A tryptophan on one of its helices is the most distinctive residue of the site considered here, on an HTH MerR-type domain-containing protein from an unclassified Aeromicrobium. Around it lie other aromatic side chains, several leucines and charges of both signs. The binder is a helical miniprotein of 93 residues. Every structure and binding outcome below is computed, and none has been measured.

Target sequence: MLLKLSEVHRQTGVDVDALKMLIEDKLLVHGVERGRAGHVYLRADCLPTYQSLLGLLRKQLLHELRTAQKHIRRVEQEVEAVRNDLDLAVEDPDAPLGHDLLTLRTRSHDPRGSSLTSALSGLEFSAWAVRRYQDAVQRTQGLAHFQVD

Starting binder: MLFLFFALKFGRLMKKLYKGGGKDEDRFREIIEFLKKQSEELFPDHEEARKKLRELIKEAEKLPPEERFSSLNRIYNKFAEAHLEIMEEKEEQ

The two are predicted to dock like this:
């Protein structure tokens, strides 16, 4: 038997928009079927519990938090590399200070895969995301255990 | 559970807006409509919180693209503050 997402909402208490996001992100895959009009259904014998759906949302949030943290670490690595190049340029009287930064920025074969400018462009969002996702995880940690009704 | 969904979806929408430099009117409108809906869903029994949040959202709708990211982040913080106050209220009851 196939359930519409509105019926899944009634049985689990999970918001339809949250269910759509879990399906779109392929976190909820088992038992998901599409009808003739492209409507999304869930098999009744594959109905997850409220707690398991909450766990999927929390897991995805943790994944995105770790992605943001990884980005910050990559920026730290790029900054350190540029600092080392800058130190070498300062010690060499023939090396222009800004030249090394521009060269690193434009190098197409950099083994780290990005220039400092490219790495920095996403840093503001990643720093924002780290703080907000950490806060959300902390605020819901106890609630996940108490929202199993 | 609604706050976990709120945090995740809001962050995802903000990431899309950030990629457009705040100039993507469709993404901005999507965030605004999401916030309006969530003010009702997260705070069904707290009309004062809903009114305060709706006022902030209305003011944010008027902002130029360069101020949108910071203003929307402030609104997120107000949602989080309101949610914490309600959770603390329930613990005392």
């Amino acid at each position: 038997m196939l359930l519409k997402l509105s019926e899944v909402h009634r049985q689990t208490g999970v918001d339809v928009d949250a269910l759509k996001m879990l399906i779109e992100d392929k976190l909820l895959v088992h038992g998901v079927e599409r009808g003739r009009a492209g409507h999304v259904y869930l098999r009744a014998d594959c109905l997850p519990t409220y707690q398991s759906l909450l766990g999927l949302l929390r897991k995805q949030l943790l994944h995105e938090l770790r992605t943001a943290q990884k980005h910050i670490r990559r920026v730290e690595q790029e900054v350190e590399a540029v600092r080392n190049d800058l130190d070498l340029a300062v010690e060499d009287p023939d090396a222009p200070l800004g030249h090394d930064l521009l060269t690193l920025r434009t190098r197409s074969h950099d083994p780290r895969g990005s220039s400092l400018t490219s790495a920095l462009s996403g840093l503001e969002f990643s720093a924002w995301a780290v703080r907000r996702y950490q806060d959300a995880v902390q605020r819901t940690q106890g609630l996940a255990h108490f929202q199993v009704d | 559970m609604l706050f976990l969904f709120f945090a995740l979806k809001f962050g995802r929408l903000m990431k899309k807006l950030y990629k457009g430099g705040g100039k993507d009117e469709d993404r901005f409108r999507e965030i605004i409509e999401f916030l309006k809906k969530q003010s009702e869903e997260l705070f069904p029994d707290h009309e004062e919180a809903r009114k305060k949040l709706r006022e902030l959202i209305k003011e944010a709708e008027k902002l130029p693209p360069e101020e949108r990211f910071s203003s929307l982040n402030r609104i997120y913080n107000k949602f989080a503050e309101a949610h914490l106050e309600i959770m603390e209220e329930k613990e005392e009851q």

In the starting model, the binder's helix 1 runs across the site, from M1 in the loop before it, near target Y50, to Y18 near target G122. Helix 4 follows target W128, R132 and R139, and K37 of helix 2 pairs with target D17. Each mutant is made from, and compared with, the best design so far, called the baseline.

With L8H/E81D in place, the binder is predicted to underperform the baseline by a wide margin. Binder L8, on helix 1, nestles among target M21, Q60, L61 and E64, whereas E81 on helix 4 only brushes target R139. The mutant cannot be placed on the target with confidence. A polar histidine in a spot suited to leucine is the likelier cause, although the two mutations are not separated.

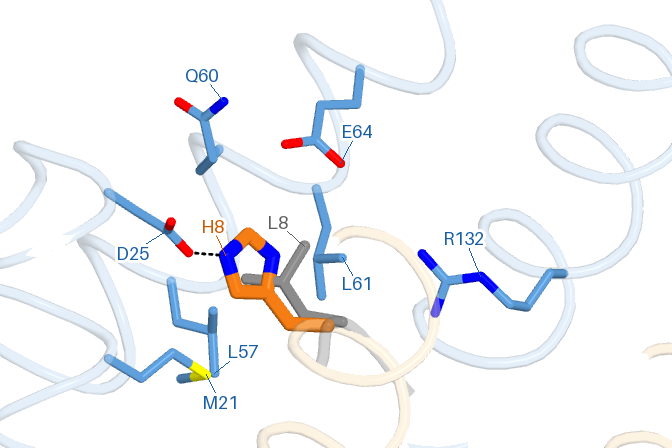
The L8H site with target M21, L57, Q60, L61 and E64; in the close-ups, the old side chain is gray, the new one orange and the target's residues blue. Throughout, dashed lines are the polar contacts of just the one model drawn; the discussion ignores those that don't recur across predictions.

For H83W, predicted affinity declines from the baseline. Binder H83, on helix 4, has no consistent partner on the target, and the tryptophan mutant yields no reliable model of the complex. The contacts therefore do not explain the decline.

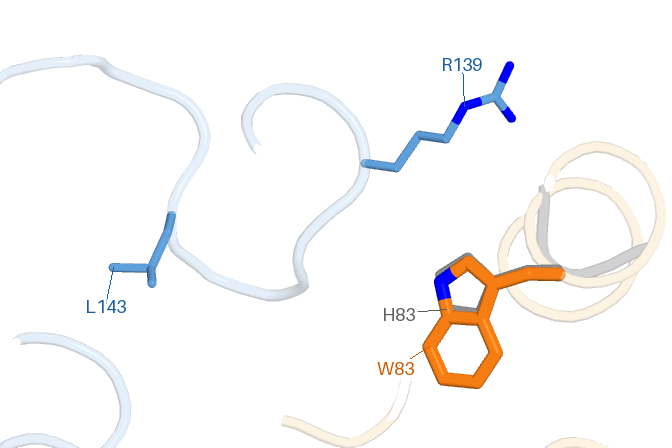
H83W beside target R139 and L143.

According to the prediction, G11L/R12D binds far worse than the baseline. On helix 1, binder G11 lies just within reach of target F125, W128 and Y133, while R12 rests on target M21 and forms salt bridges with D25 and E64. The mutant's pose is uncertain, but either change could do harm. Leucine needs room that glycine does not, and aspartate would face carboxylates with a charge of their own sign.

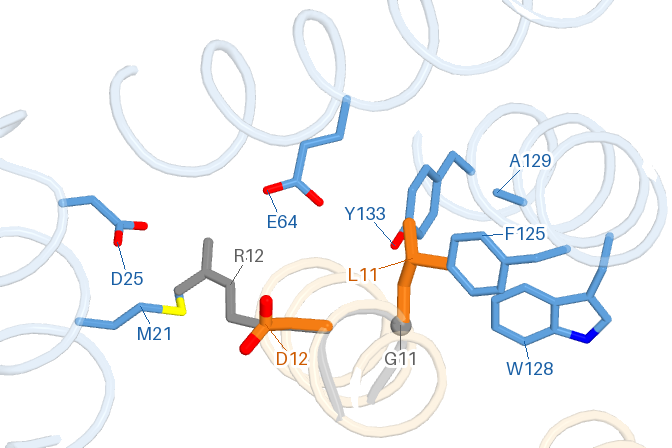
G11L/R12D laid onto the baseline's pose, with target M21, D25, E64, F125, W128 and Y133.

Carrying F69A/A80M, the binder is expected to interact more weakly than the baseline does. Both positions are on helix 4. Alanine at 69 gives up the phenylalanine's contact with target F125. Methionine at 80 reaches target A136, but the backbone hydrogen bond between A80 and target R139 disappears. Binder F3 also loses target A136 and R139, and binder E41 comes near the like-charged target D15. The new methionine contact apparently cannot repay these combined costs.

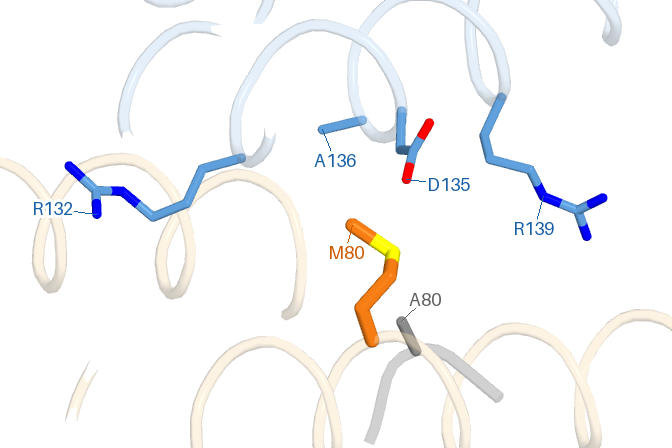
A80M with target R132, D135, A136 and R139.

The result for N73D is that predicted binding improves. Binder N73, on helix 4, lies against target W128 and hydrogen bonds to both W128 and R132. Aspartate has nearly the same shape and keeps the packing and hydrogen bond with the tryptophan, while its negative charge turns the arginine contact into a salt bridge. This added attraction probably accounts for the gain. N73D becomes the baseline.

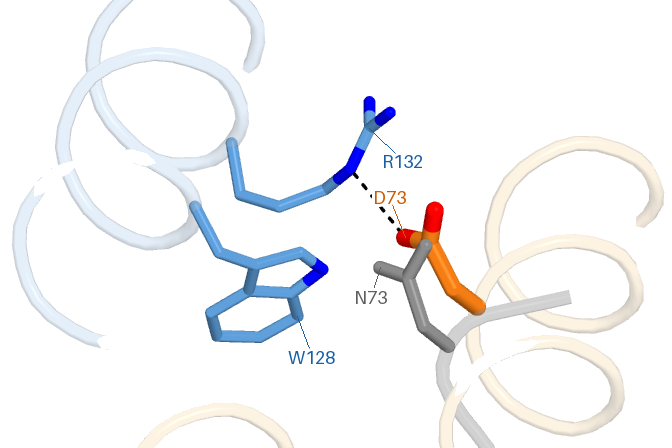
N73D with target W128 and R132.

With L8F/N77D, the modelled binder falls far short of the baseline. Before mutation, binder L8 sits against target M21, Q60 and L61, and N77 on helix 4 hydrogen bonds to target R132. No trustworthy pose emerges afterward. Phenylalanine is hydrophobic but may fit the leucine's space poorly, and a second aspartate one turn from D73 could repel its neighbor. Neither explanation is tested alone.

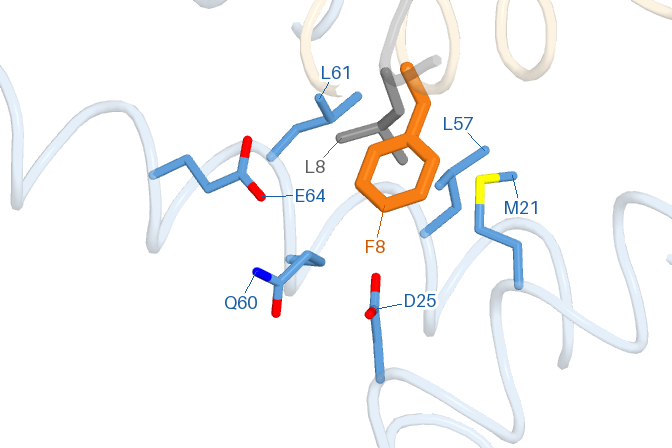
L8F among target M21, L57, Q60, L61 and E64.

The computed affinity of N77Q/H83W is an improvement over the baseline. Glutamine at 77 trades the asparagine's hydrogen bond for packing against target R132. Tryptophan at 83 lies against target R139, where histidine had no steady contact, and a broad aromatic ring is a natural partner for arginine. Yet H83W alone was unfavorable in the starting binder, so either it depends on D73 or Q77, or the glutamine supplies the gain. Both mutations join N73D in the baseline.

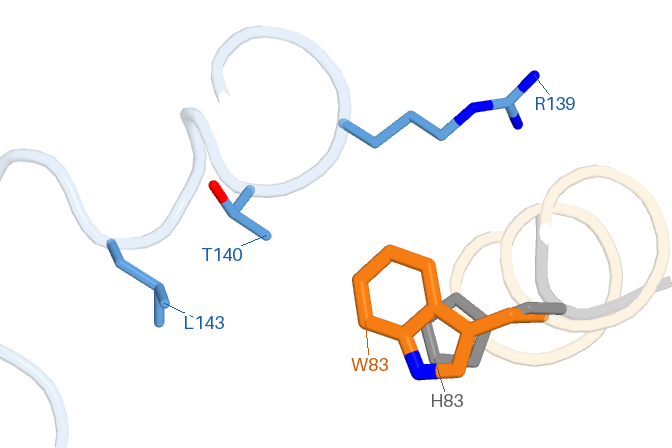
H83W with target R139, T140 and L143.

The prediction has M14L binding much worse than the baseline. In the current model, binder M14 on helix 1 contacts target W128, and leucine meets F125 instead. Binder F10 moves from target W128 to R132, while binder Y18 and F69 lose target E124 and F125, respectively. Binder Y76 gains a hydrogen bond to the backbone of target R132, and L84 reaches target R139, but these evidently do not compensate. Branched leucine seems unable to reproduce flexible methionine's fit among the aromatic rings.

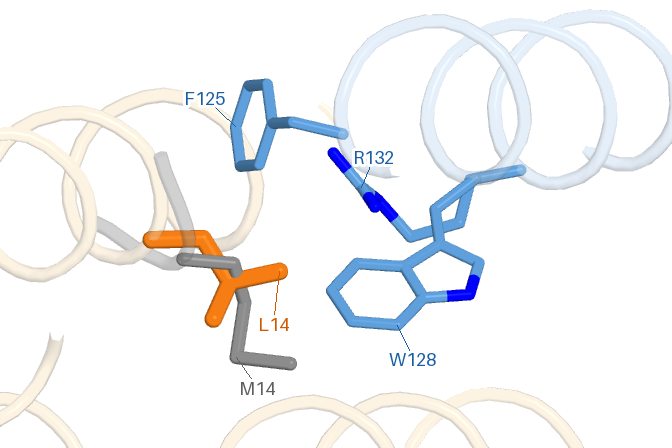
M14L with target F125, W128 and R132.

Bearing K15R/D73N, the binder forms a predicted interaction far weaker than the baseline's. Arginine at 15, on helix 1, leans on target F125 just as lysine did. Asparagine at 73 keeps its contacts with target W128 but returns from a salt bridge to a hydrogen bond with R132, and binder M1 loses target V14. The direction agrees with the earlier N73D result, though K15R may contribute to the size of the drop.

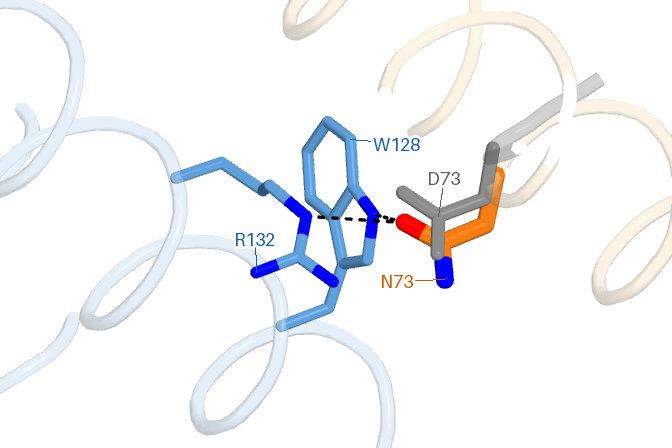
D73N with target W128 and R132.

For L8A/F10E, the upshot is that predicted binding deteriorates sharply. These helix 1 positions serve different patches: binder L8 contacts target M21, Q60, L61 and E64, and F10 contacts target W128. The mutant has no dependable pose. Alanine would leave much of the leucine's space empty, and glutamate would replace an aromatic contact with a charge, so both changes plausibly cost hydrophobic packing.

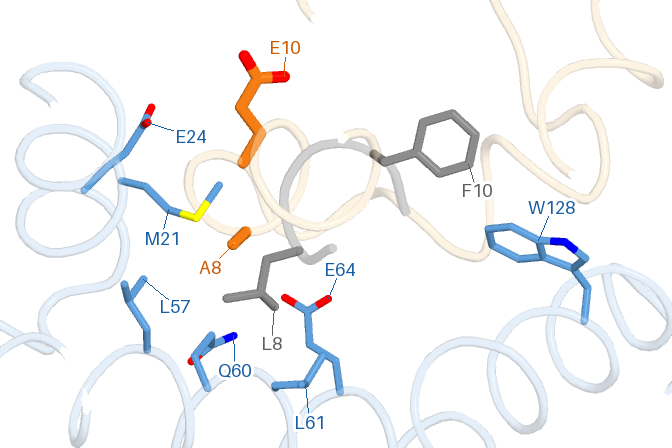
L8A/F10E laid onto the baseline's pose, with target M21, Q60, L61, E64 and W128.

Once F5L/K9E is introduced, the binder appears in the model to trail the baseline badly. On helix 1, binder F5 covers target D17, A18 and M21, whereas leucine turns to V14, L22 and L53. Glutamate at 9 keeps the lysine's contact with target M21 but brings a negative charge close to D25. The binder's N-terminal end also rearranges: M1 leaves target Y50, L54 and L57 for T49, while F3 picks up target T140 and L4 picks up Y50. Both the shifted packing and the repulsion may be responsible.

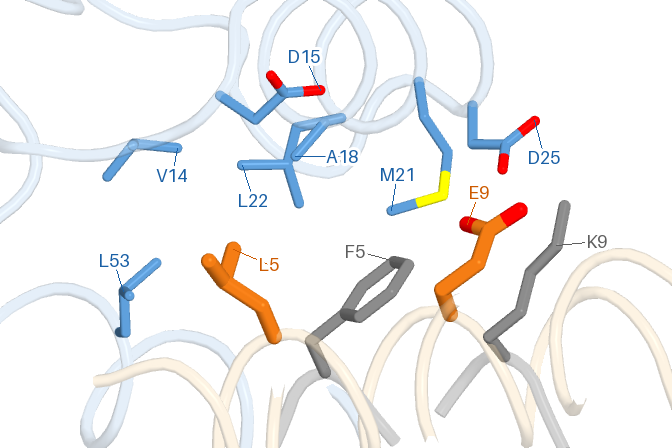
F5L/K9E with target V14, A18, M21, L22, D25 and L53.

Predicted affinity for M1F/A7R shows a steep decline from the baseline. Binder M1 reaches into a largely hydrophobic patch of target V14, Y50, L53, L54 and L57, and A7 on helix 1 grazes target Y133 and A136. The mutant's placement is unresolved. A rigid ring may fit less readily than methionine, or arginine may be too large for the alanine's space.

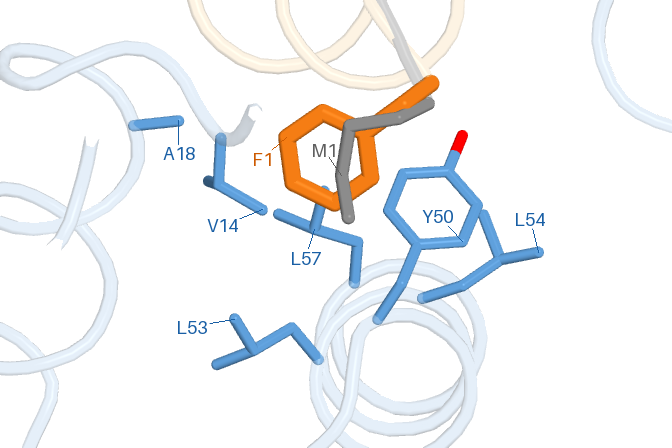
M1F with target V14, Y50, L53, L54 and L57.

By the calculation, R12V binds far less well than the baseline. Valine makes only glancing contact with target M21 and Y133, and the arginine's salt bridges to target D25 and E64 are gone. This single mutation shows that position 12 matters independently of G11. Together with the R12D mutant, it suggests a need for a long, positive side chain that can lie along the methionine and reach the acids.

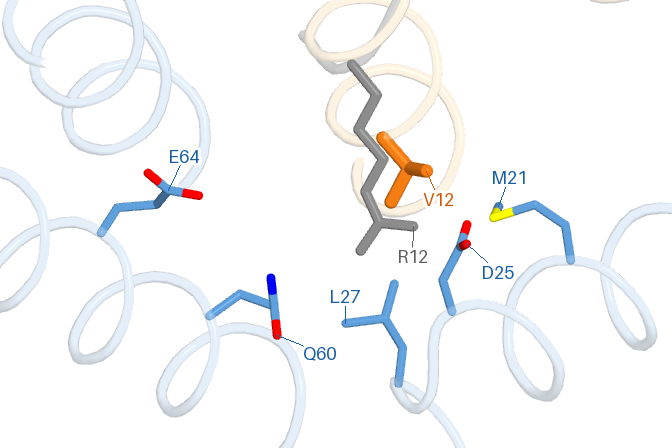
R12V with target M21, D25, Q60 and E64.

Carrying G11D/K15F, the binder is predicted to hold the target much more weakly than the baseline does. Binder G11 faces target F125, W128 and Y133, and K15 rests against F125. Modelling gives no convincing pose for the mutant. Both leucine and aspartate at 11 now accompany large losses, which suggests little room for a side chain there, though each came with a second mutation.

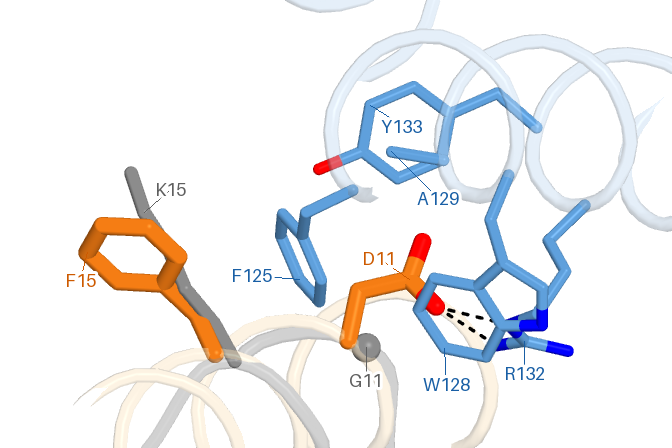
G11D/K15F with target F125, W128, A129, R132 and Y133.

The verdict on M1S/F5Y is that predicted binding improves. Serine at 1 leaves methionine's hydrophobic patch and only skims target D15, but binder L2 takes over contact with target V14, Y50 and L54. Tyrosine at 5 keeps the phenylalanine's contacts with target D17, A18 and M21, adding a hydroxyl that may suit this partly polar surface. The gain cannot be assigned to either mutation alone, and both are kept.

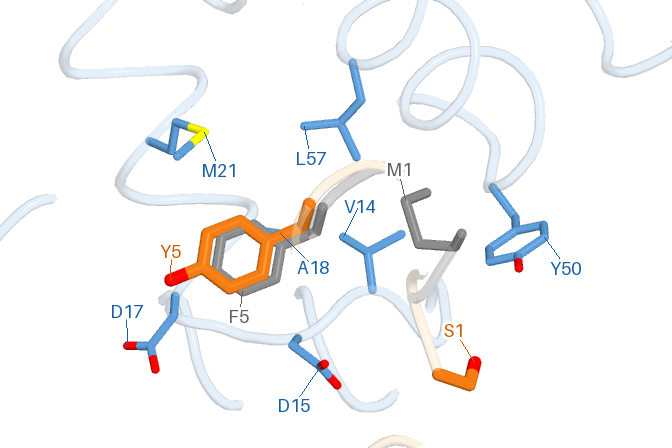
M1S/F5Y with target V14, D15, D17, A18, M21 and Y50.

The best design overall is thus M1S/F5Y/N73D/N77Q/H83W. It is predicted to bind far better than the starting binder, and its interface is modelled with confidence.

Final binder: SLFLYFALKFGRLMKKLYKGGGKDEDRFREIIEFLKKQSEELFPDHEEARKKLRELIKEAEKLPPEERFSSLDRIYQKFAEAWLEIMEEKEEQ

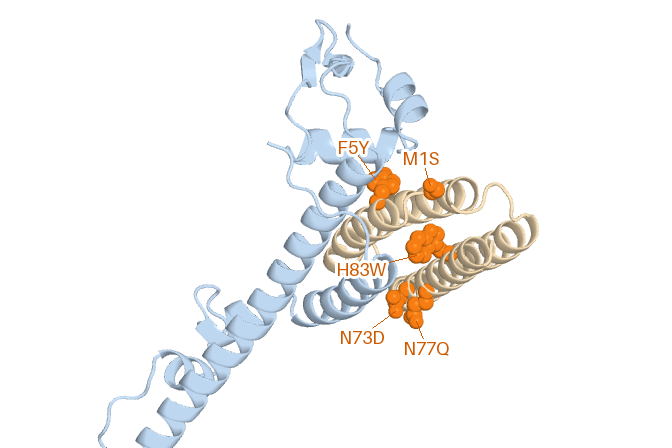
The final complex, with the target pale blue, the binder pale orange and side chains that differ from the start shown as orange spheres.

The predictions favor a binder whose helix 1 combines close hydrophobic fit with well-placed charge. Binder L2 and L4 cover the patch around target Y50, L54 and L57, and position 1 can be small and polar when L2 fills in. An aromatic ring at 5 and leucine at 8 suit the surface around target M21, while arginine at 12 pairs with target D25 and E64. The aromatic patch at target F125 and W128 is best served by binder F10, M14 and F69, with glycine at 11. On helix 4, aspartate at 73 complements target W128 and R132, and Q77 and W83 are favored together against target R132 and R139. The single mutations most clearly support keeping R12, M14 and D73. The paired ones advise, less firmly, against replacing L8, enlarging positions 7 or 11, or putting acids at 9 or 12, near target D25.